Substitutions in a nanobody against a Methylobacterium DUF4926 protein

The target was a DUF4926 domain-containing protein from Methylobacterium, possibly a single domain of it. Its modelled site spanned strands and adjoining loops, mixing nonpolar and acidic side chains.

Target sequence: MVVDSRSPADRAPTGTAFRELDRVRTLAEVIGEDGERVPVGSTGTIVAVWGAGAAFDVEFTRPVEALAAIAPEDLVLVERAGA

Starting nanobody (VHH) sequence: QVQLVESGGGLVQAGGSLRLSCAASGFISPDHREGWYRQAPGKQRELVAAIFSNGYIRYADFVKGRFTISRGNAKNTVYLQMNSLSVEDTAVYYCATRMYDDEGGLIMIYWGQGTQVTVSS

Computed backbone of the complex, before any changes:
Amino acid sequence: MVVDSRSPADRAPTGTAFRELDRVRTLAEVIGEDGERVPVGSTGTIVAVWGAGAAFDVEFTRPVEALAAIAPEDLVLVERAGA
Amino acid sequence: QVQLVESGGGLVQAGGSLRLSCAASGFISPDHREGWYRQAPGKQRELVAAIFSNGYIRYADFVKGRFTISRGNAKNTVYLQMNSLSVEDTAVYYCATRMYDDEGGLIMIYWGQGTQVTVSS
């Protein structure tokens, strides 16, 4: 059985689709590519979009410098790019 | 499914330069990122530089402007220009490609076999 989870009605509210350069906050601890521990609630910048929004590379600078791939369900928008 | 082959490593005196090349064959998805990593004996592998499909570039802090990552016009080649080399840069250098796998919904990573860089003082 193949489940298509693209249901439009369950999509995030308008304005929660993330874009490059958006500032976001992680809802979970993430492990950076070099093993860094990025605490839950850390803020970072989206530097790449994978699979049309299936995952995002997020660059953190504080408290730890790290780059991590994060699923959209673990992110919330802090500031829209270009706002 | 993608194969990566590094070249350009070797022995160089401190202060010298080397240019590493990474040739890829096989499928590379539009959503991809190439990178160079290195591993010195007894140390963990660490990122040196990455170039994203959208052109964003990230360097490790230790690079300090000495290295430049770029793509060749042939599309399947990535370079690392390494200048002002020091003994601390001695390591095996690996290229890697991360690609989004639509079928599995995962970001996959593919590694080359590495090329040795040795910097003599």
């Amino acid at each position: 059985m193949v489940v298509d989870s693209r249901s439009p009605a369950d999509r995030a509210p308008t304005g929660t689709a993330f874009r490059e350069l958006d500032r976001v906050r992680t809802l979970a601890e993430v492990i950076g590519e070099d093993g860094e521990r990025v605490p839950v609630g850390s803020t970072g910048t989206i530097v790449a979009v994978w699979g049309a929004g299936a995952a995002f590379d997020v660059e953190f600078t504080r408290p730890v410098e790290a780059l991590a791939a994060i699923a959209p369900e673990d992110l919330v928008l802090v500031e829209r790019a270009g706002a | 499914q993608v194969q990566l082959v590094e070249s350009g490593g070797g022995l160089v005196q401190a202060g010298g330069s080397l240019r590493l090349s990474c040739a890829a064959s096989g499928f590379i998805s539009p959503d991809h990122r190439e990178g160079w990593y290195r591993q010195a004996p007894g140390k963990q592998r660490e990122l040196v530089a990455a170039i994203f499909s959208n052109g964003y570039i990230r360097y490790a802090d230790f690079v300090k402007g000495r290295f430049t990552i770029s793509r060749g016009n042939a599309k399947n080649t990535v370079y690392l220009q390494m200048n002002s080399l020091s003994v601390e840069d001695t390591a095996v250098y690996y290229c890697a490609t991360r690609m989004y796998d639509d079928e599995g919904g995962l970001i996959m990573i593919y590694w080359g076999q590495g090329t040795q860089v040795t910097v003599s003082s």

Residues are numbered sequentially along each chain, not by an antibody scheme. All structures and outcomes here were predicted by a model rather than measured, and real binding may differ. Each candidate was made from the best design so far, the incumbent, and compared with it.

The first candidate, p.Asp31Glu in CDR1, ranked about level with the starting design. The substitution lengthened the side chain and kept its negative charge. Neither design could be placed reliably on the target, and the start remained the incumbent.

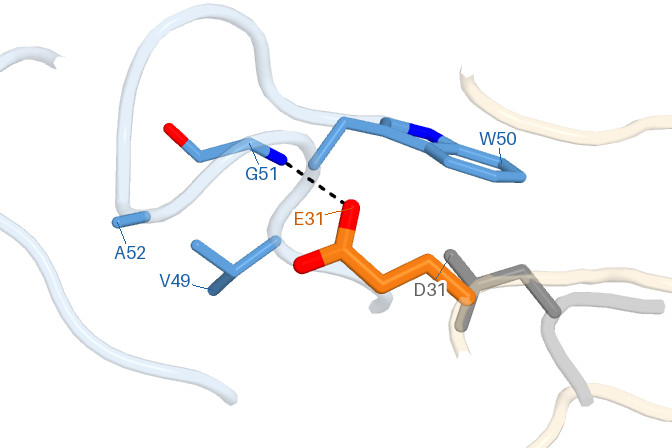
The p.Asp31Glu substitution, with the old side chain gray, the new one orange, and target Val49, Trp50, Gly51 and Ala52 blue. Dashes in these pictures mark polar contacts in a single prediction; the text goes by what most predictions agree on, which may be fewer bonds.

In CDR3, p.Ile107Val ranked lower. Valine is one carbon smaller than isoleucine, but without a dependable model of either complex, no contact could explain the result.

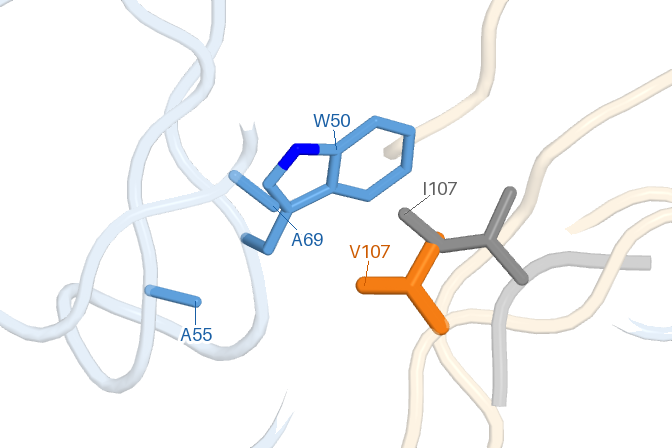
Binder p.Ile107Val with target Trp50, Ala55 and Ala69.

Pairing p.His32Ala in CDR1 with p.Asn54Leu in CDR2 left computed binding about unchanged. This candidate did take up a defined position, with Ala32 grazing target Trp50 and Leu54 resting against target Glu20, but it was not carried forward.

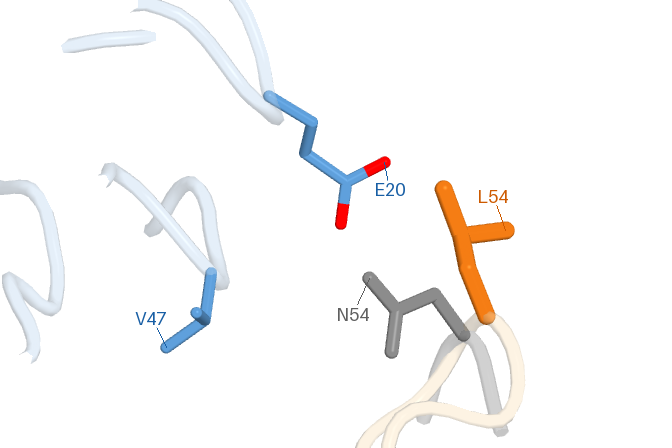
Binder p.Asn54Leu with target Glu20 and Val47.

The substitution p.Asp31Ala was predicted to be damaging. It cut an acidic CDR1 side chain down to a methyl group, and the binder's placement stayed uncertain.

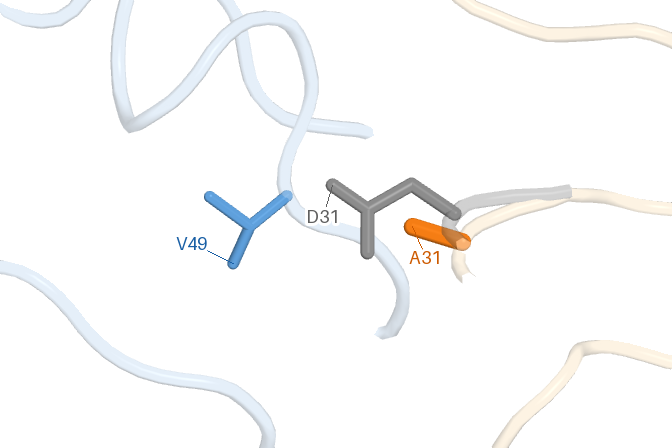
Binder p.Asp31Ala with target Val49, the old binder overlaid on the new pose.

Computed binding also went down with p.Asp31Asn, which kept roughly the shape of aspartate without its charge. No contacts could be trusted, but since glutamate had been tolerated and both neutral residues had not, a negative charge seemed useful here.

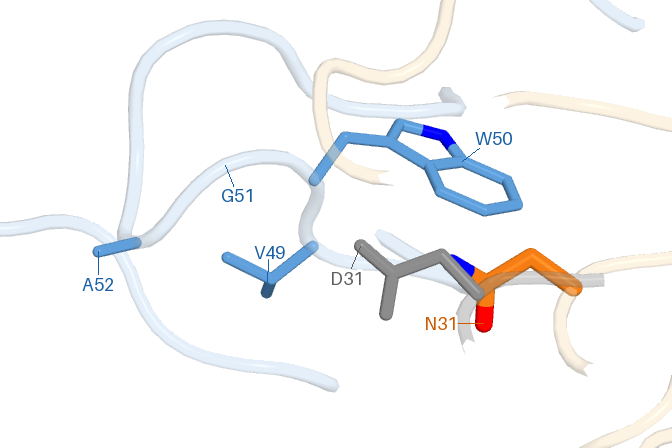
Binder p.Asp31Asn with target Val49, Trp50, Gly51 and Ala52.

Next, p.Tyr100Trp in CDR3 ranked higher and became the incumbent. Where the tyrosine design had lacked a settled position, Trp100 lay against target Trp50, Gly51 and Ala54. Its broad indole ring plausibly suited a patch where very small residues leave room beside an aromatic one.

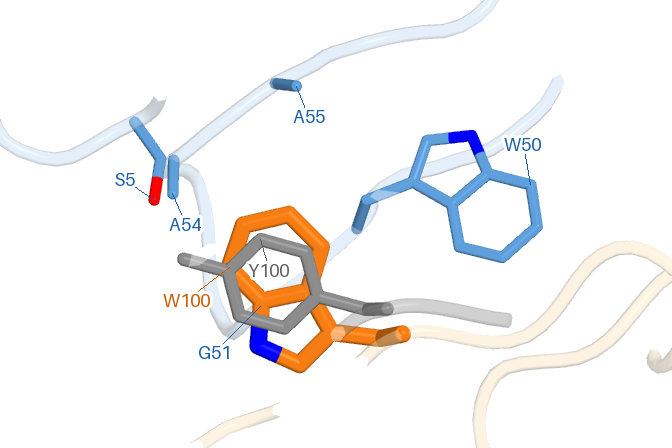
Binder p.Tyr100Trp with target Trp50, Gly51 and Ala54.

With Trp100 in place, p.His32Tyr was predicted to be tolerated, and was not kept. Histidine and tyrosine both only brushed target Trp50, as alanine had, suggesting that this CDR1 position contributed little.

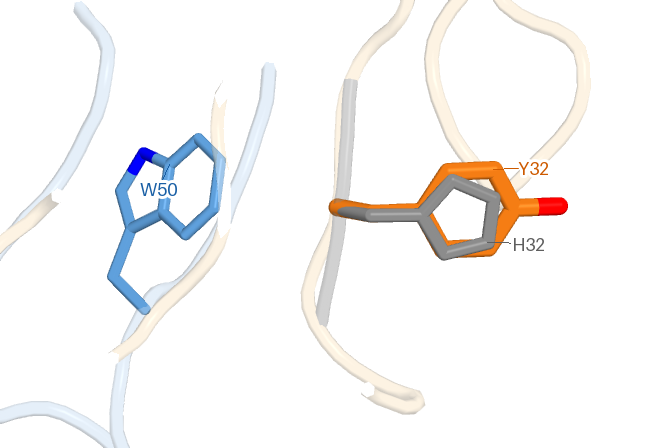
Binder p.His32Tyr with target Trp50.

A candidate combining p.Arg33Tyr and p.Asn54Met ranked far lower. In the incumbent, Arg33 of CDR1 formed salt bridges with target Glu33 and Asp57 and leaned on target Trp50, while Asn54 of CDR2 hydrogen-bonded to target Glu20. The candidate could no longer be positioned with confidence. Removing a positive charge from between acids was a likely cause, though the substitutions were not tested separately.

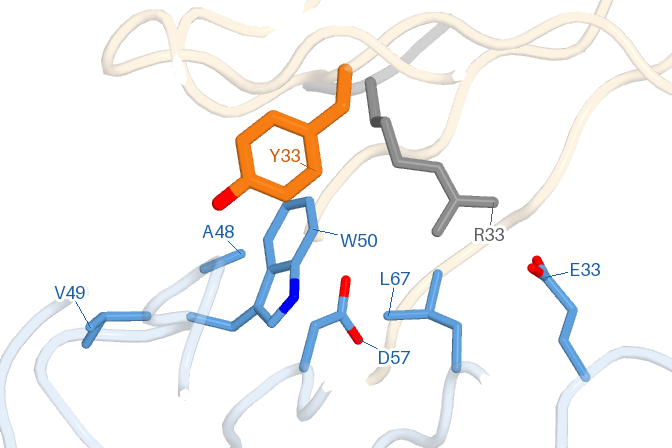
Binder p.Arg33Tyr with target Glu33, Trp50 and Asp57.

Together, p.Tyr56Met in CDR2 and p.Leu106Tyr in CDR3 were predicted to destabilize the complex. Tyr56 had packed against target Val47 and Glu59 and hydrogen-bonded to the latter. Met56 kept Val47 and reached target Leu21 but, having no hydroxyl, lost the bond. Leu106 had touched target Val2, whereas Tyr106 found no steady partner. Either loss could have mattered.

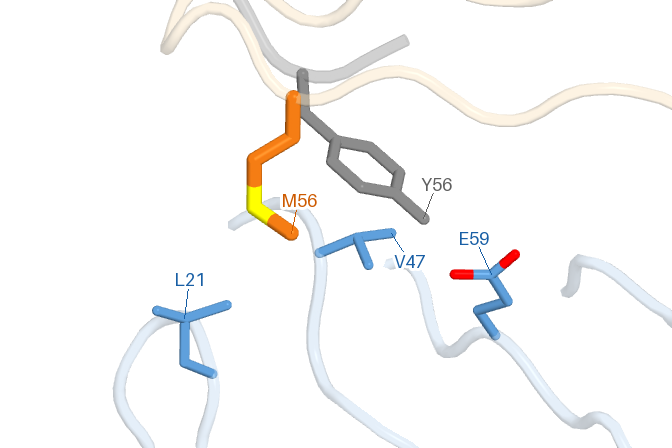
Binder p.Tyr56Met with target Leu21, Val47 and Glu59.

Computed binding went up with p.Arg58His in CDR2, which joined Trp100 in the incumbent. Arginine had formed a salt bridge with target Glu59 and packed against it and target Leu67. Histidine kept that packing and exchanged the salt bridge for a hydrogen bond. Elsewhere, binder Asn54 gained a hydrogen bond to the backbone of target Val47, and binder Asp61 met target Glu65. The shorter side chain may have let this stretch sit closer, outweighing the lost charge pair.

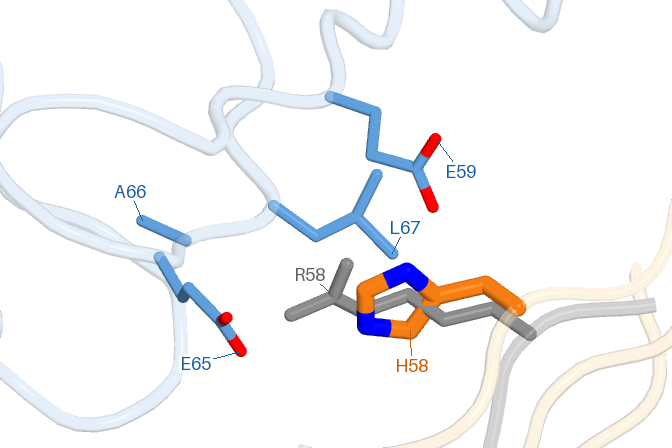
Binder p.Arg58His with target Glu59, Glu65 and Leu67.

The CDR3 substitution p.Arg98Glu was predicted to be severely damaging. Arg98 had formed a salt bridge with target Glu33, and with the charge reversed no reliable complex emerged. Attraction had probably turned into repulsion.

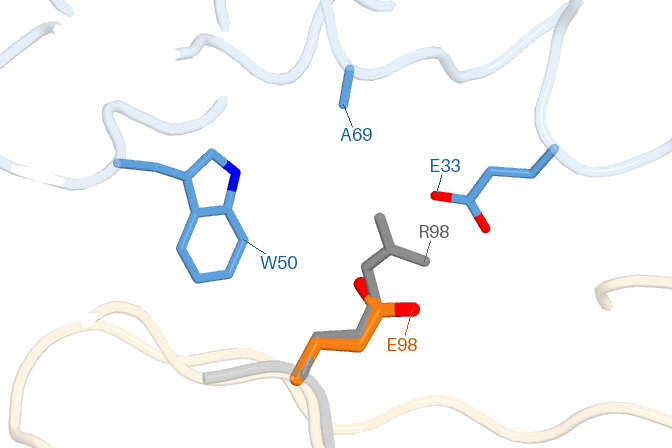
Binder p.Arg98Glu overlaid on the earlier design's pose, with target Glu33, Trp50 and Ala69.

The candidate carrying p.Arg33His ranked lower. His33 packed against target Ala48 and Trp50 but lost arginine's salt bridges to target Glu33 and Asp57. Binder Arg98 picked up a salt bridge to that aspartate, and binder Tyr56 reached target Leu21, without making up the difference. Short and mostly neutral, histidine appeared a poor match for these acids.

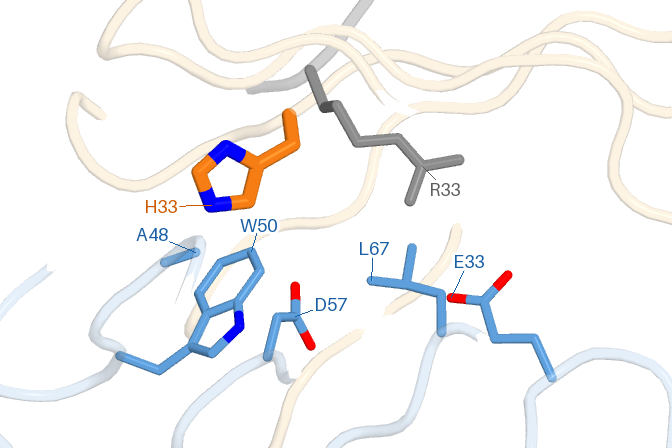
Binder p.Arg33His with target Glu33, Ala48, Trp50 and Asp57.

With p.Asp31Asn and p.Arg33Lys together, computed binding went down sharply. Lys33 retained arginine's salt bridges and its contact with target Trp50. Asn31 also stayed against Trp50, but its hydrogen bond went to the backbone of target Val49, whereas aspartate's had gone to Gly51. The result echoed the earlier cost of neutralizing position 31, although both substitutions could have contributed.

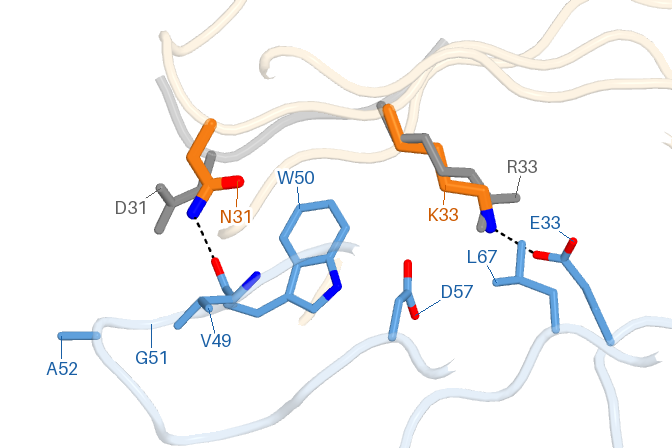
Binder p.Asp31Asn and p.Arg33Lys with target Glu33, Val49, Trp50, Gly51 and Asp57.

On its own, p.Arg33Lys ranked lower, though less steeply than the pair, implying that Asn31 had added to the damage. Lysine still bridged to target Glu33 and Asp57 and touched Trp50, so the contacts did not explain the drop. Arginine's flat guanidinium group may span the acids and lie against a ring better than lysine's compact amine.

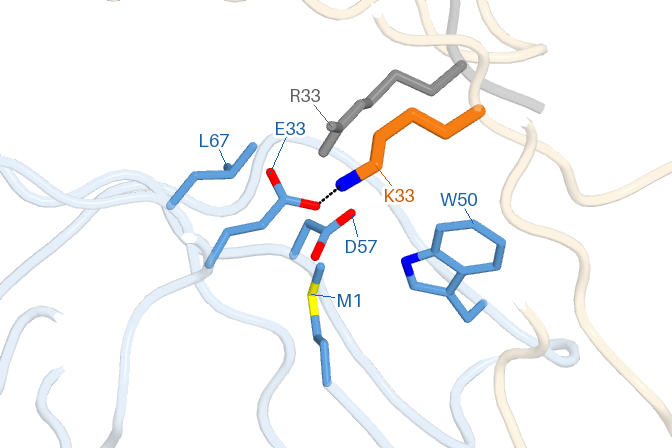
Binder p.Arg33Lys with target Glu33, Trp50 and Asp57.

Combining p.Asp31Glu with p.Arg33Lys was predicted to be tolerated, leaving the incumbent in place. Glu31 preserved the contact with target Trp50 and the hydrogen bond to the Gly51 backbone, and Lys33 kept the salt bridges, while binder Asn54 stopped packing against target Glu20. Because lysine alone had ranked lower, the longer acid seemed to compensate, for reasons the contacts did not reveal.

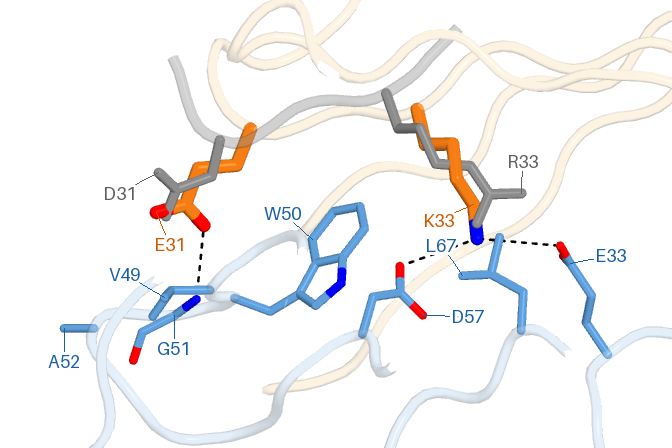
Binder p.Asp31Glu and p.Arg33Lys with target Glu33, Trp50, Gly51 and Asp57.

The ranking hardly moved with p.Met99Gln in CDR3, which was not retained. Both side chains merely skimmed target Trp50, which may be why the added polarity mattered little. A new contact between binder Tyr56 and target Leu21 brought no evident benefit.

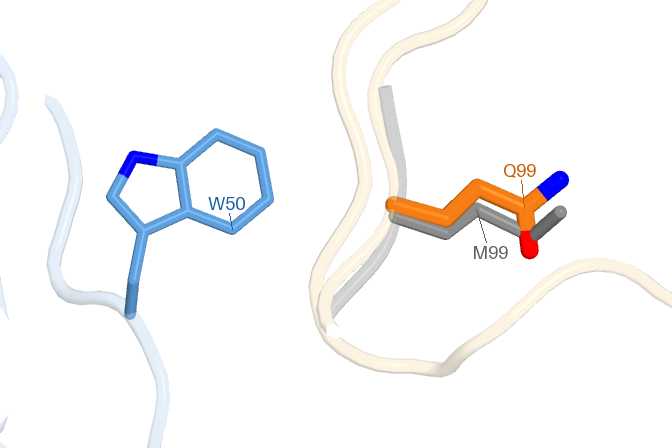
Binder p.Met99Gln with target Trp50.

A candidate with p.Asp31Glu in CDR1 and p.Phe52Tyr in CDR2 ranked far higher and became the incumbent. Glu31 held the same contacts with target Trp50 and Gly51 as aspartate had. Phe52 had packed against target Val47, Ala48, Asp57 and Leu67, while Tyr52 traded Leu67 for Trp50 and added a hydrogen bond to Asp57. A ring tipped with a hydroxyl plausibly suited this nonpolar patch bordered by an acid. Still, Tyr52 was never tried alone and Glu31 had seemed helpful beside Lys33, so the gain belonged to the pair.

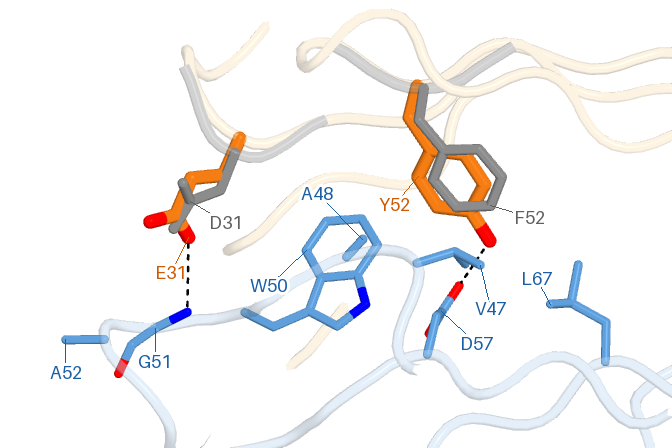
Binder p.Asp31Glu and p.Phe52Tyr with target Val47, Ala48, Trp50, Gly51 and Asp57.

That candidate was the best overall. Carrying p.Asp31Glu, p.Phe52Tyr, p.Arg58His and p.Tyr100Trp, it ranked far higher than the start and had a confidently predicted interface.

Final sequence: QVQLVESGGGLVQAGGSLRLSCAASGFISPEHREGWYRQAPGKQRELVAAIYSNGYIHYADFVKGRFTISRGNAKNTVYLQMNSLSVEDTAVYYCATRMWDDEGGLIMIYWGQGTQVTVSS

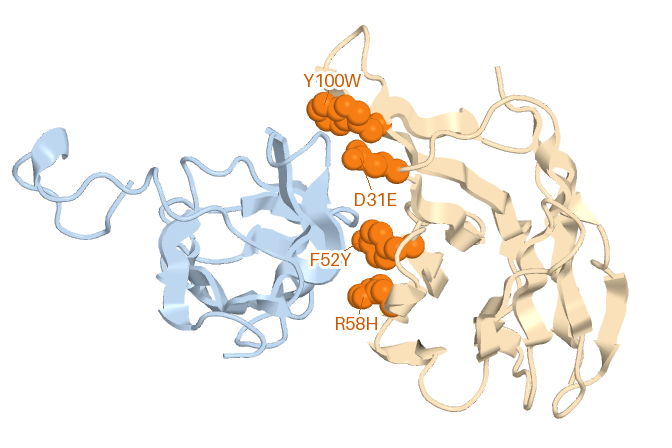
The final complex, with the target pale blue, the binder pale orange, and side chains that differ from the start as orange spheres.

The predictions favored a binder that surrounded target Trp50 and supplied partners for the nearby acids. Around that tryptophan, they preferred an acidic residue at binder position 31, arginine at 33 and tryptophan at 100, with isoleucine retained at 107 and, alongside Glu31, tyrosine at 52. Binder Arg33 and Arg98 provided positive charge for target Glu33, and Arg33 and Tyr52 engaged target Asp57. In CDR2, the favored side chains could both pack and hydrogen-bond: Asn54 against target Glu20, and Tyr56 and His58 against target Glu59. Framework Tyr37 and Leu47 added hydrogen bonds to target Glu33 and Asp34, respectively, but were never varied.

The predictions disfavored neutralizing binder position 31, replacing Arg33 even with lysine alone, shortening Ile107, changing Tyr56 and Leu106 together, and especially reversing the charge at 98. Positions 32 and 99 accepted the substitutions tried but offered no predicted gain.